Designing a minibinder against a DinB-like protein

An arginine stands at one end of this binding site, its long, positively charged side chain rising among hydrophobic neighbours. It belongs to our target, a DinB-like domain-containing protein from an Acidobacteriota bacterium. Every structure and binding effect here comes from computation, not measurement.

The target sequence: MKRILATIAAVIFLGTCACHAQDGNPVSAQLKGSWANIRDLLTKMADKMPDENYRFKPTPELQDFGQRMAHVITFSMRACSQVKGEQKNLSFSATPTKAEVAAAMKQANDECDSVFNSLTDADLQKMINAGRGGQRSEFALLEGLVLEHSQEVYGYSAVYLRLKGIVPPSSERNER

The starting binder, 63 residues long: MDDFDELLGGNYKKYFEKALKEYYLIKKVFKEKFGDGENEKELEEILKYFMRFYKRFKRFFSR

The predicted pose of the binder on its target:
């Protein structure tokens, strides 16, 4: 065990010098991959839902589908712009349409793509003035307000598709 | 204070309680329409995205 651990540590130590070809920013690379995945699922889901179903609520207590999309788009835009030292918000009507969601989703996706594509592991520790949220790390903004929140909204909204007889993007393999 | 500010400010309990109520409402509506059985597995797969969120923030709650 100690001989194996010492060999692994020596190889890992020397291997990190020789294995930098893989990625020197493994946490940021994982976050970038997670973003690409949930971004694509949300985009496909918004596209699969017909415009007439954007007003659909499973029950009166819940937001409609368009409002769910506007909610996730707003979070991603605010968080990613704050990482860049900006304060961007997207505006929606009270009843966001498919066209309105598509346009806003592209803007938020472009904003977050610029952040995740240039992200390094060192960036994750940077403290950002998040306005009313105070000082927060880039990690907290990106992992919490973008990645985890997008997964939450995707989970809720995919059920909306199912209730309207539409296969959610994450379930397409199971459609057979 | 909106949901963005509550979650960012670390008010996880309030945000999480709201999210959990919505989860149960959505689960109830799905089960009323599709019943139990084969559709339960599909519901669980769809809601696994919420369960990832829930498990992470439940740990903050316990600390």
């Amino acid at each position: 065990m100690k001989r194996i651990l010492a060999t692994i540590a020596a190889v890992i130590f020397l291997g990190t010098c020789a294995c930098h070809a893989q990625d020197g920013n493994p946490v940021s690379a994982q976050l970038k991959g997670s973003w690409a995945n949930i971004r694509d699922l949300l985009t496909k889901m918004a596209d699969k839902m017909p415009d007439e179903n954007y007003r659909f609520k499973p029950t009166p207590e819940l937001q409609d589908f368009g409002q769910r999309m506007a909610h996730v788009i707003t979070f991603s835009m605010r968080a990613c712009s704050q990482v860049k030292g900006e304060q961007k918000n997207l505006s929606f009507s009270a009843t966001p349409t498919k066209a309105e969601v598509a346009a806003a989703m592209k803007q938020a996706n472009d904003e977050c793509d610029s952040v995740f594509n240039s992200l390094t592991d060192a960036d994750l520790q940077k403290m950002i003035n998040a306005g009313r949220g105070g000082q927060r790390s880039e990690f907290a903004l990106l992992e919490g307000l973008v990645l985890e929140h997008s997964q939450e909204v995707y989970g809720y909204s995919a059920v909306y598709l199912r209730l309207k007889g539409i296969v959610p993007p994450s379930s397409e393999r199971n459609e057979r | 204070m909106d949901d963005f500010d509550e979650l960012l400010g670390g008010n996880y309990k309030k945000y999480f309680e709201k999210a959990l109520k919505e989860y149960y409402l959505i689960k109830k509506v799905f089960k009323e329409k599709f019943g139990d059985g084969e559709n339960e597995k599909e519901l669980e797969e769809i809601l696994k995205y919420f369960m990832r969120f829930y498990k992470r923030f439940k740990r903050f709650f316990s600390r």

The binder has three helices. The first lies against target Phe75 and Leu145, while the second and third flank the target's stretch from Glu148 to Leu163, which includes that arginine, Arg162. Substitutions are always in the binder, and each candidate is made from, and compared with, the best design so far.

1. Could Tyr24Lys, Glu42Asp and Ile46Asp cost the binder some grip? No, the predicted grip tightens. In helix 3, Ile46 only packs against target Ala158, whereas Asp46 also reaches Val159 and forms a salt bridge with Arg162. Asp42 keeps its own bridge to that arginine, binder Asn39 loses its hydrogen bond to it, and position 24 stays off the interface. The added charge pairing plausibly explains the gain, and all three substitutions carry forward.

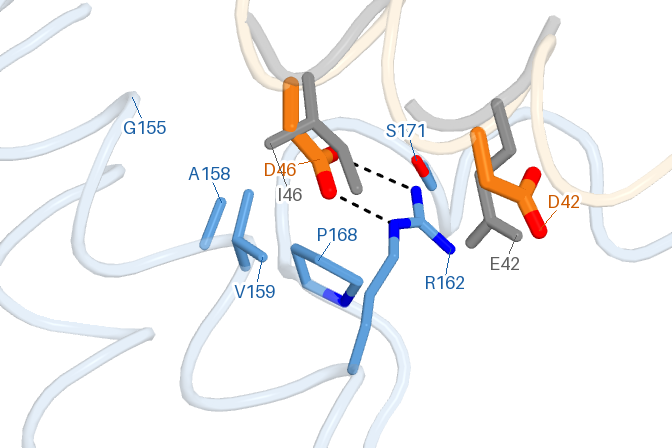
Ile46Asp and Glu42Asp near target Arg162, with old side chains gray, new ones orange and target residues blue. Each close-up shows one of several predicted models, with close polar atoms joined by dashes; only those that persist from model to model count as bonds in the text.

2. What would you expect from Phe4Ile, Leu8Pro and Tyr15Leu? Expect far weaker binding, by prediction. Ile4 gives up the phenylalanine's broad seat on target Phe75, Arg78, Ala79, Gln82 and Leu145. Pro8, poorly suited to a helix, loses the backbone hydrogen bond to target Arg136, and Leu15 cannot replace the tyrosine's bond to Glu152. Any of these could contribute.

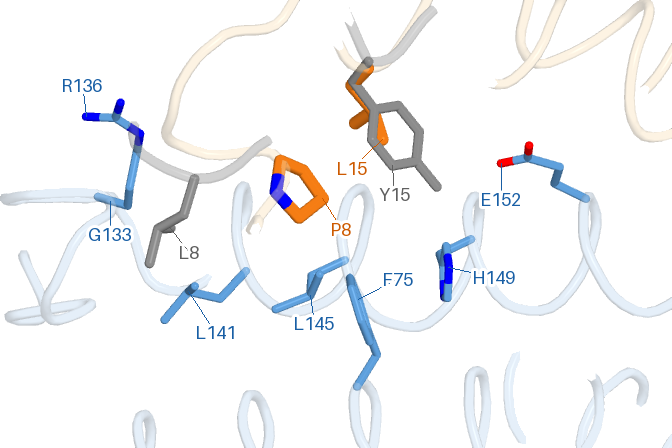
Leu8Pro and Tyr15Leu with target Phe75, Arg136, Leu145 and Glu152.

3. Are Glu22Tyr, Ile26Phe and Tyr49Thr likely to hurt the interaction? Yes, badly, in the model. Tyr49 in helix 3 spans target Ile38, Leu41, Gln151, Tyr154 and Ser170, while the short threonine only grazes Gln151. In helix 2, Tyr22 sacrifices a salt bridge with target Arg68, and Phe26 keeps the isoleucine's partners. The lost packing and charge pair are the likeliest causes.

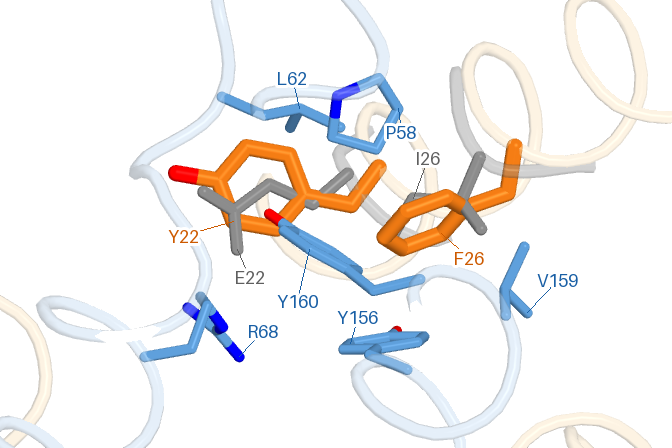
Ile26Phe and Glu22Tyr with target Leu62, Arg68, Tyr156 and Val159.

4. Would Phe34Met and Asp46Val leave the binder binding any differently? Yes, more weakly, the prediction says. Both withdraw from target Arg162: Met34 retains only Leu163, and Val46 packs on Ala158 and Val159 with no salt bridge. Binder Lys33 also loses its hydrogen bond to the backbone of target Leu163.

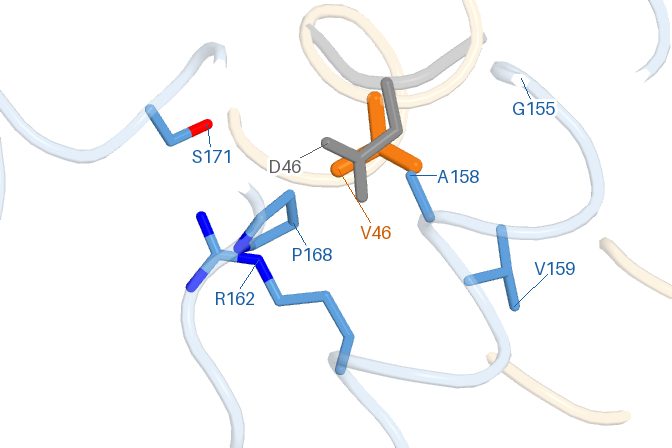
Asp46Val with target Ala158, Val159 and Arg162.

5. Are Phe4Tyr and Asp46Met together better, worse or a tie? Worse, as computed. Tyr4 preserves the ring's packing and adds hydrogen bonds to target Gln82 and the Ala79 backbone. Met46, however, lies on target Gly155 and Val159 and abandons Arg162. Losing that salt bridge may outweigh anything the hydroxyl offers.

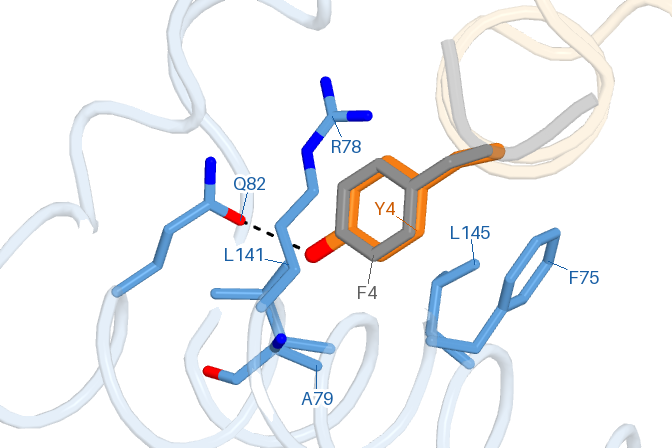
Phe4Tyr with target Phe75, Ala79 and Gln82.

6. Is it true that Phe34Leu and Leu47Ile would boost affinity? No, predicted affinity falls. Leu34 still packs against target Arg162 and Leu163, and Ile47 only brushes Gly155 and Val159, where the leucine has no steady contact. Binder Lys33 again loses its hydrogen bond, so the Phe34 ring may help position this end of helix 2.

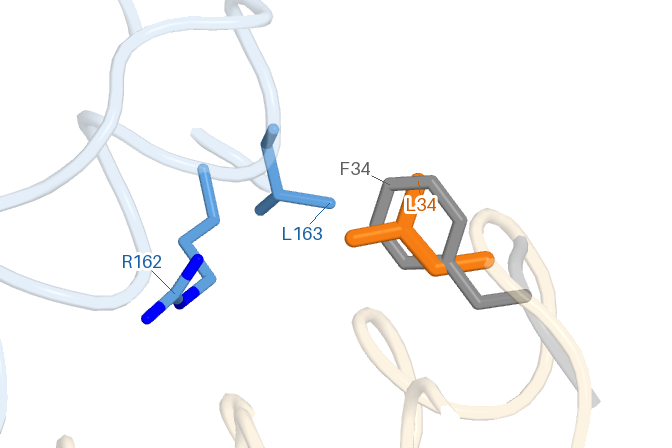
Phe34Leu beside target Arg162 and Leu163.

7. Could Leu43Ile and Arg56Lys loosen the binder's hold? Yes, the modelled hold loosens. In helix 3, Ile43 sits more firmly on target Val159, and Lys56 keeps the salt bridges to Glu143 and Glu148, losing only the packing on Glu143. Such small contact changes leave the decline largely unexplained.

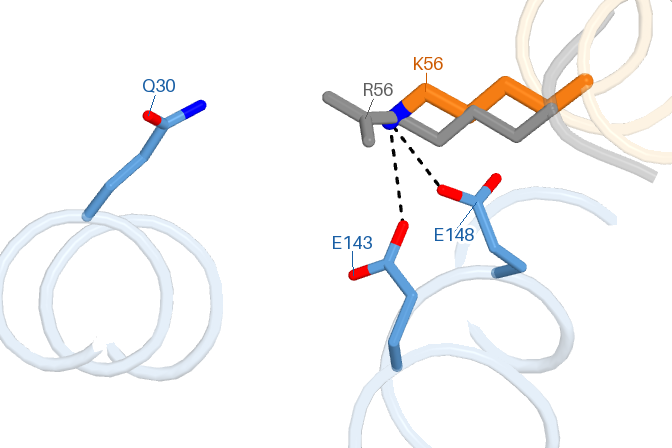
Arg56Lys with target Glu143 and Glu148.

8. What should we expect from Asp3Leu and Leu43Ala? Much weaker predicted binding. Beforehand, Asp3 rests on target Phe75 and Leu43 just reaches Val159. Afterwards the model cannot place the binder reliably, so there are no new contacts to read. Shrinking Leu43 might undermine the helical bundle, but that is conjecture.

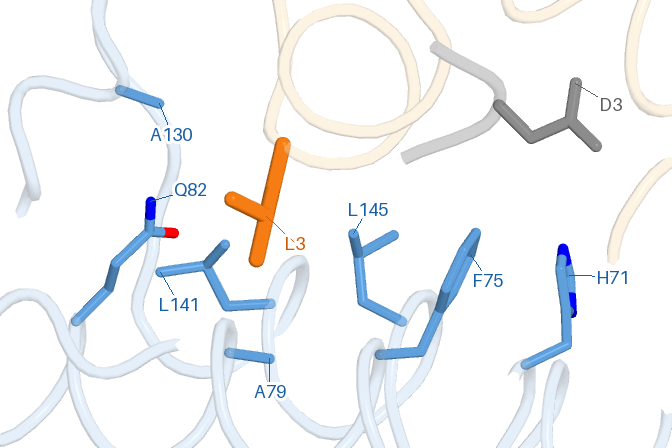
Asp3Leu, laid onto the earlier design's pose, near target His71 and Phe75.

9. Might Phe34Leu, Phe50Tyr and Phe61Lys harm the interaction? Yes, the prediction is that they do. Leu34 keeps its partners, Tyr50 packs on target Glu152 and Tyr156 as before, and neither residue at 61 makes steady contact. Yet binder Lys33 loses its hydrogen bond once more, Tyr49 leaves target Ile38, and Ile26 leaves target Tyr160, suggesting a subtly disturbed fit.

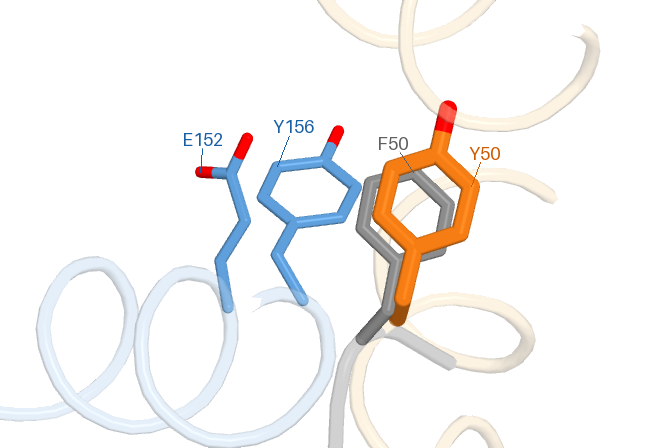
Phe50Tyr against target Glu152 and Tyr156.

10. Would Phe16Leu and Phe30Tyr make any difference to binding? Yes, it is predicted to be far stronger. Both lie in helix 2: position 16 stays clear of the target, and Tyr30 packs on target Val159 and Arg162 just as Phe30 does. Elsewhere, binder Glu22, Leu43 and Phe57 gain packing on target Tyr156, Val159 and Gly144, respectively. The bundle may seat better, though the substituted residues' contacts do not explain the gain. Both substitutions carry forward.

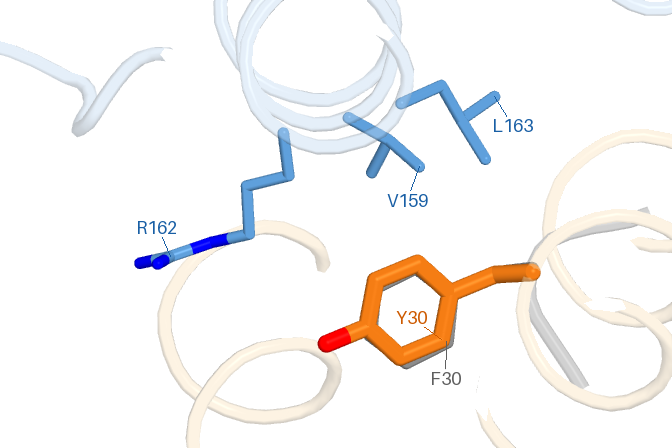
Phe30Tyr with target Val159, Arg162 and Leu163.

11. How would you rank Asp42Glu with Tyr49Phe: better, worse or tied? About tied, in the model, so the best design so far stands. Glu42 still bridges to target Arg162, Phe49 keeps all the tyrosine's packing, and binder Glu45 gains a hydrogen bond to target Ser171. At 49, the ring appears to matter more than the hydroxyl.

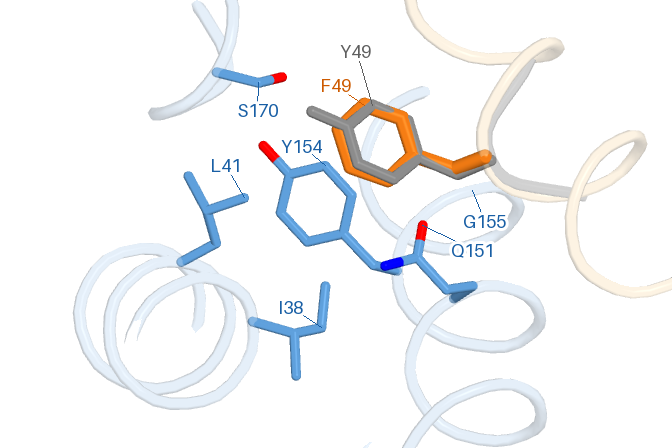
Tyr49Phe among target Ile38, Leu41, Gln151 and Tyr154.

12. True or false, Ala19Tyr, Leu25Val and Phe60Arg would raise affinity? False; computed affinity drops sharply. Tyr19 keeps the backbone hydrogen bond to target Tyr156 and adds packing there and on Glu152. Val25 still meets target Leu62, and position 60 has no steady contact either way. But binder Asp46, Tyr49 and Phe57 each lose a packing partner, so the bulky ring may be wedging helix 3 away.

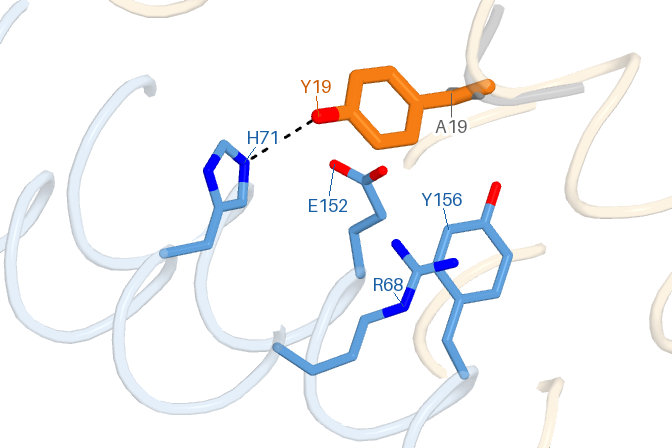
Ala19Tyr with target Glu152 and Tyr156.

13. Could Tyr15Glu, Val29Leu and Phe53Met weaken the grip? Yes, greatly, by prediction, and no trustworthy pose remains. In the best design so far, Tyr15 hydrogen-bonds to target His149 and Glu152, Val29 packs on Pro58 and Leu163, and Phe53 rests on Glu148 and Glu152. A glutamate at 15 might repel target Glu152, but we cannot apportion the blame.

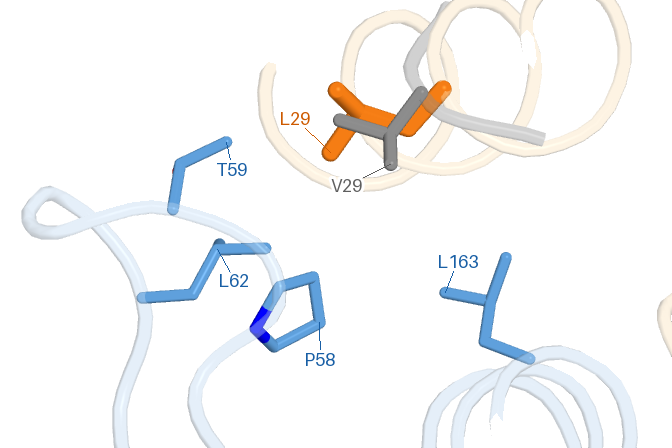
Val29Leu near target Pro58 and Leu163.

14. What do you expect of Gly10Asp, Leu25Ile and Ser62Asp? Stronger binding, the model predicts. Asp10, in a loop, now skims target Arg136, Ile25 keeps the leucine's contact with target Leu62, and binder position 62 remains unengaged. Binder Arg56 even loses its bridge to target Glu143. Negative charge near Arg136 might help, but the contacts explain little. All three substitutions are kept.

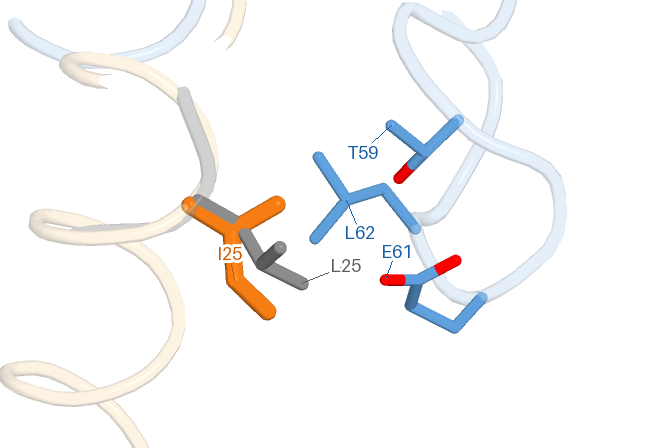
Leu25Ile with target Thr59, Glu61 and Leu62.

15. Are Tyr23Phe and Tyr49Leu likely to do harm? Yes, severe harm is predicted. Position 23 only grazes target Tyr156 in either form. Leu49 holds target Gln151 and Tyr154 but loses Ile38, Leu41 and Ser170, and binder Leu43 and Asp46 slip off target Val159. Leucine, like threonine, seems too short for a space that either aromatic ring fills.

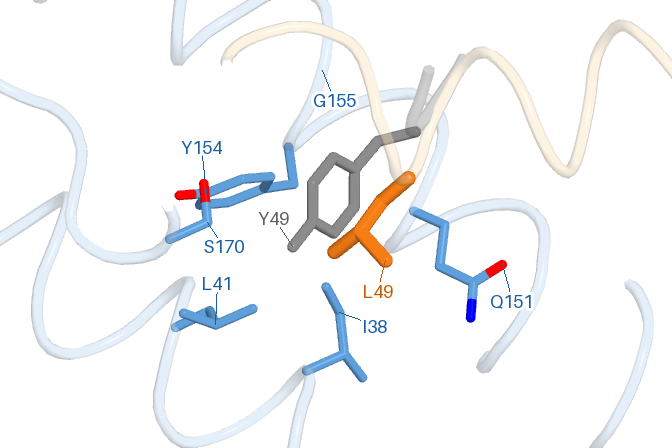
Tyr49Leu among target Ile38, Leu41, Gln151, Tyr154 and Ser170.

16. Would Asp3Met and Lys33Met change how the binder binds? Yes, it is modelled to bind far more weakly. The methionines preserve packing on target Phe75 and Leu163, but lose the hydrogen bonds that Asp3 makes to His71 and Lys33 to the Leu163 backbone. Binder Phe61 also sheds contacts around target Phe139. Hydrophobic contact seems a poor replacement for these polar links.

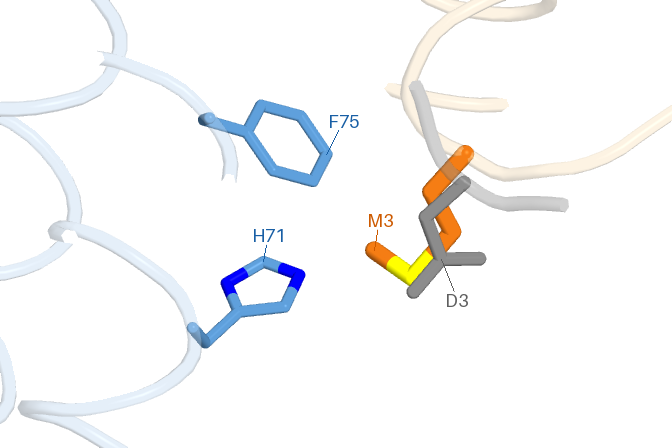
Asp3Met beside target His71 and Phe75.

17. Do Asp3Glu, Val29Ala and Asp46Met come out better, worse or level? Worse, in the calculation. Glu3 keeps the bond to target His71 but leaves Phe75, and the small Ala29 scarcely reaches Pro58 and Leu163. Met46 again forfeits the bridge to target Arg162. Binder Glu45 picks up a bridge to that arginine, apparently without making up the losses.

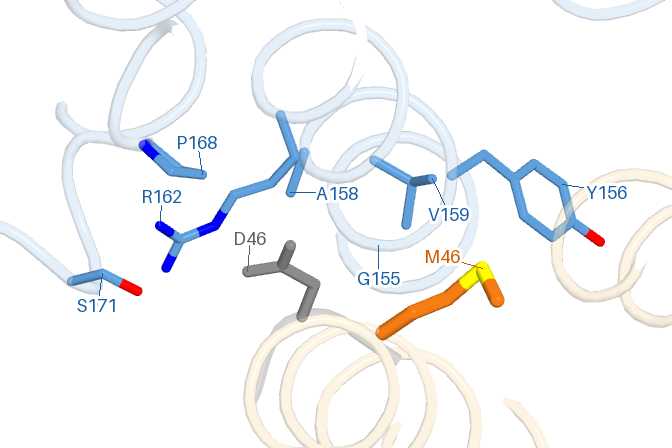
Asp46Met with target Gly155, Tyr156, Val159 and Arg162.

18. Is it true that Ala19His and Asp46Phe would improve affinity? No, predicted affinity falls a long way. Phe46 packs more widely, adding target Gly155 and Pro168, but cannot pair with the charge of Arg162. His19 keeps the backbone bond to target Tyr156, while binder Tyr15 loses its bond to Glu152. Crowding at 19 and the missing salt bridge may both count.

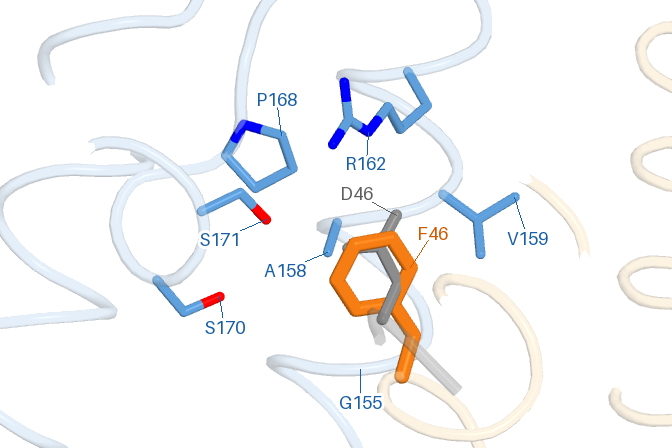
Asp46Phe with target Gly155, Val159, Arg162 and Pro168.

19. Could Asp5Gln, Leu8Ile and Tyr23Lys cost some grip? Yes, a great deal of the predicted grip. In helix 1, neutral Gln5 loses the aspartate's salt bridges to target Arg78 and Arg132, and Ile8 shifts its packing from Arg136 and Leu141 to Ala130 and Gly133. Lys23, like the tyrosine, only brushes target Tyr156. The lost charge pairs are a plausible cause.

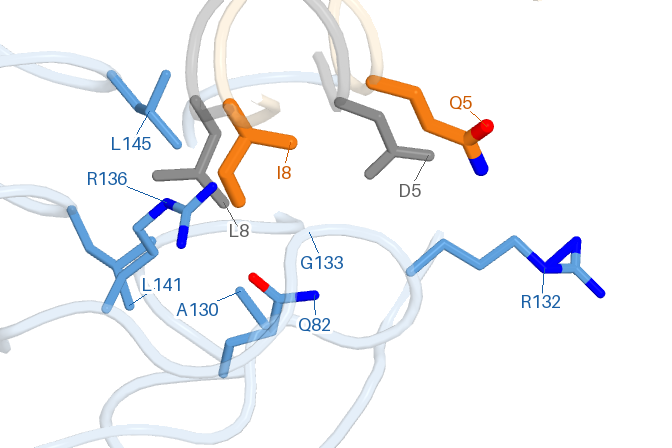
Leu8Ile and Asp5Gln with target Arg132, Arg136, Leu141 and Leu145.

The best design overall is candidate 14, with a confidently modelled interface and predicted binding far better than the start. It carries Gly10Asp, Phe16Leu, Tyr24Lys, Leu25Ile, Phe30Tyr, Glu42Asp, Ile46Asp and Ser62Asp.

Its sequence: MDDFDELLGDNYKKYLEKALKEYKIIKKVYKEKFGDGENEKDLEEDLKYFMRFYKRFKRFFDR

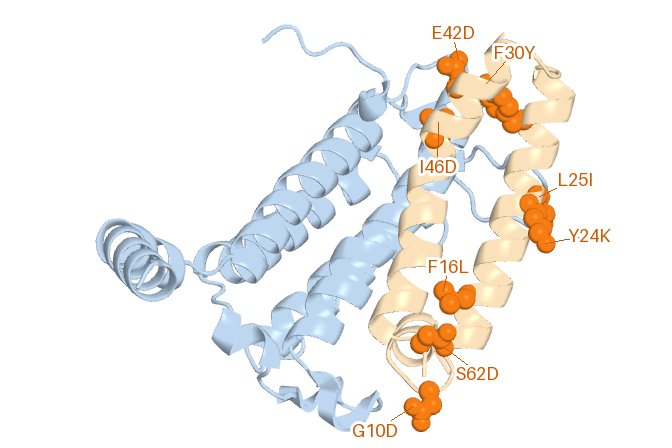
The final complex, with the target pale blue, the binder pale orange and side chains that differ from the start as orange spheres.

So what does this target want? Every candidate combines substitutions, so single positions are judged by inference. The predictions favor acidic side chains facing the target's arginines: binder Asp46 and either acid at 42 for Arg162, Asp5 for Arg78 and Arg132, and Glu22 for Arg68. They favor aromatic rings at binder positions 4 and 49, filling the patches around target Phe75 and Tyr154, with Tyr30 and Phe34 beside Arg162 and Leu16 accompanying them in helix 2. Binder Asp3, Tyr15 and Lys33 supply hydrogen bonds worth keeping.

The predictions disfavor hydrophobic residues at binder position 46, short side chains at 49, bulky ones at 19, and replacing the ring at 34. Here, extra packing generally seems a poor trade for a well-placed salt bridge or hydrogen bond.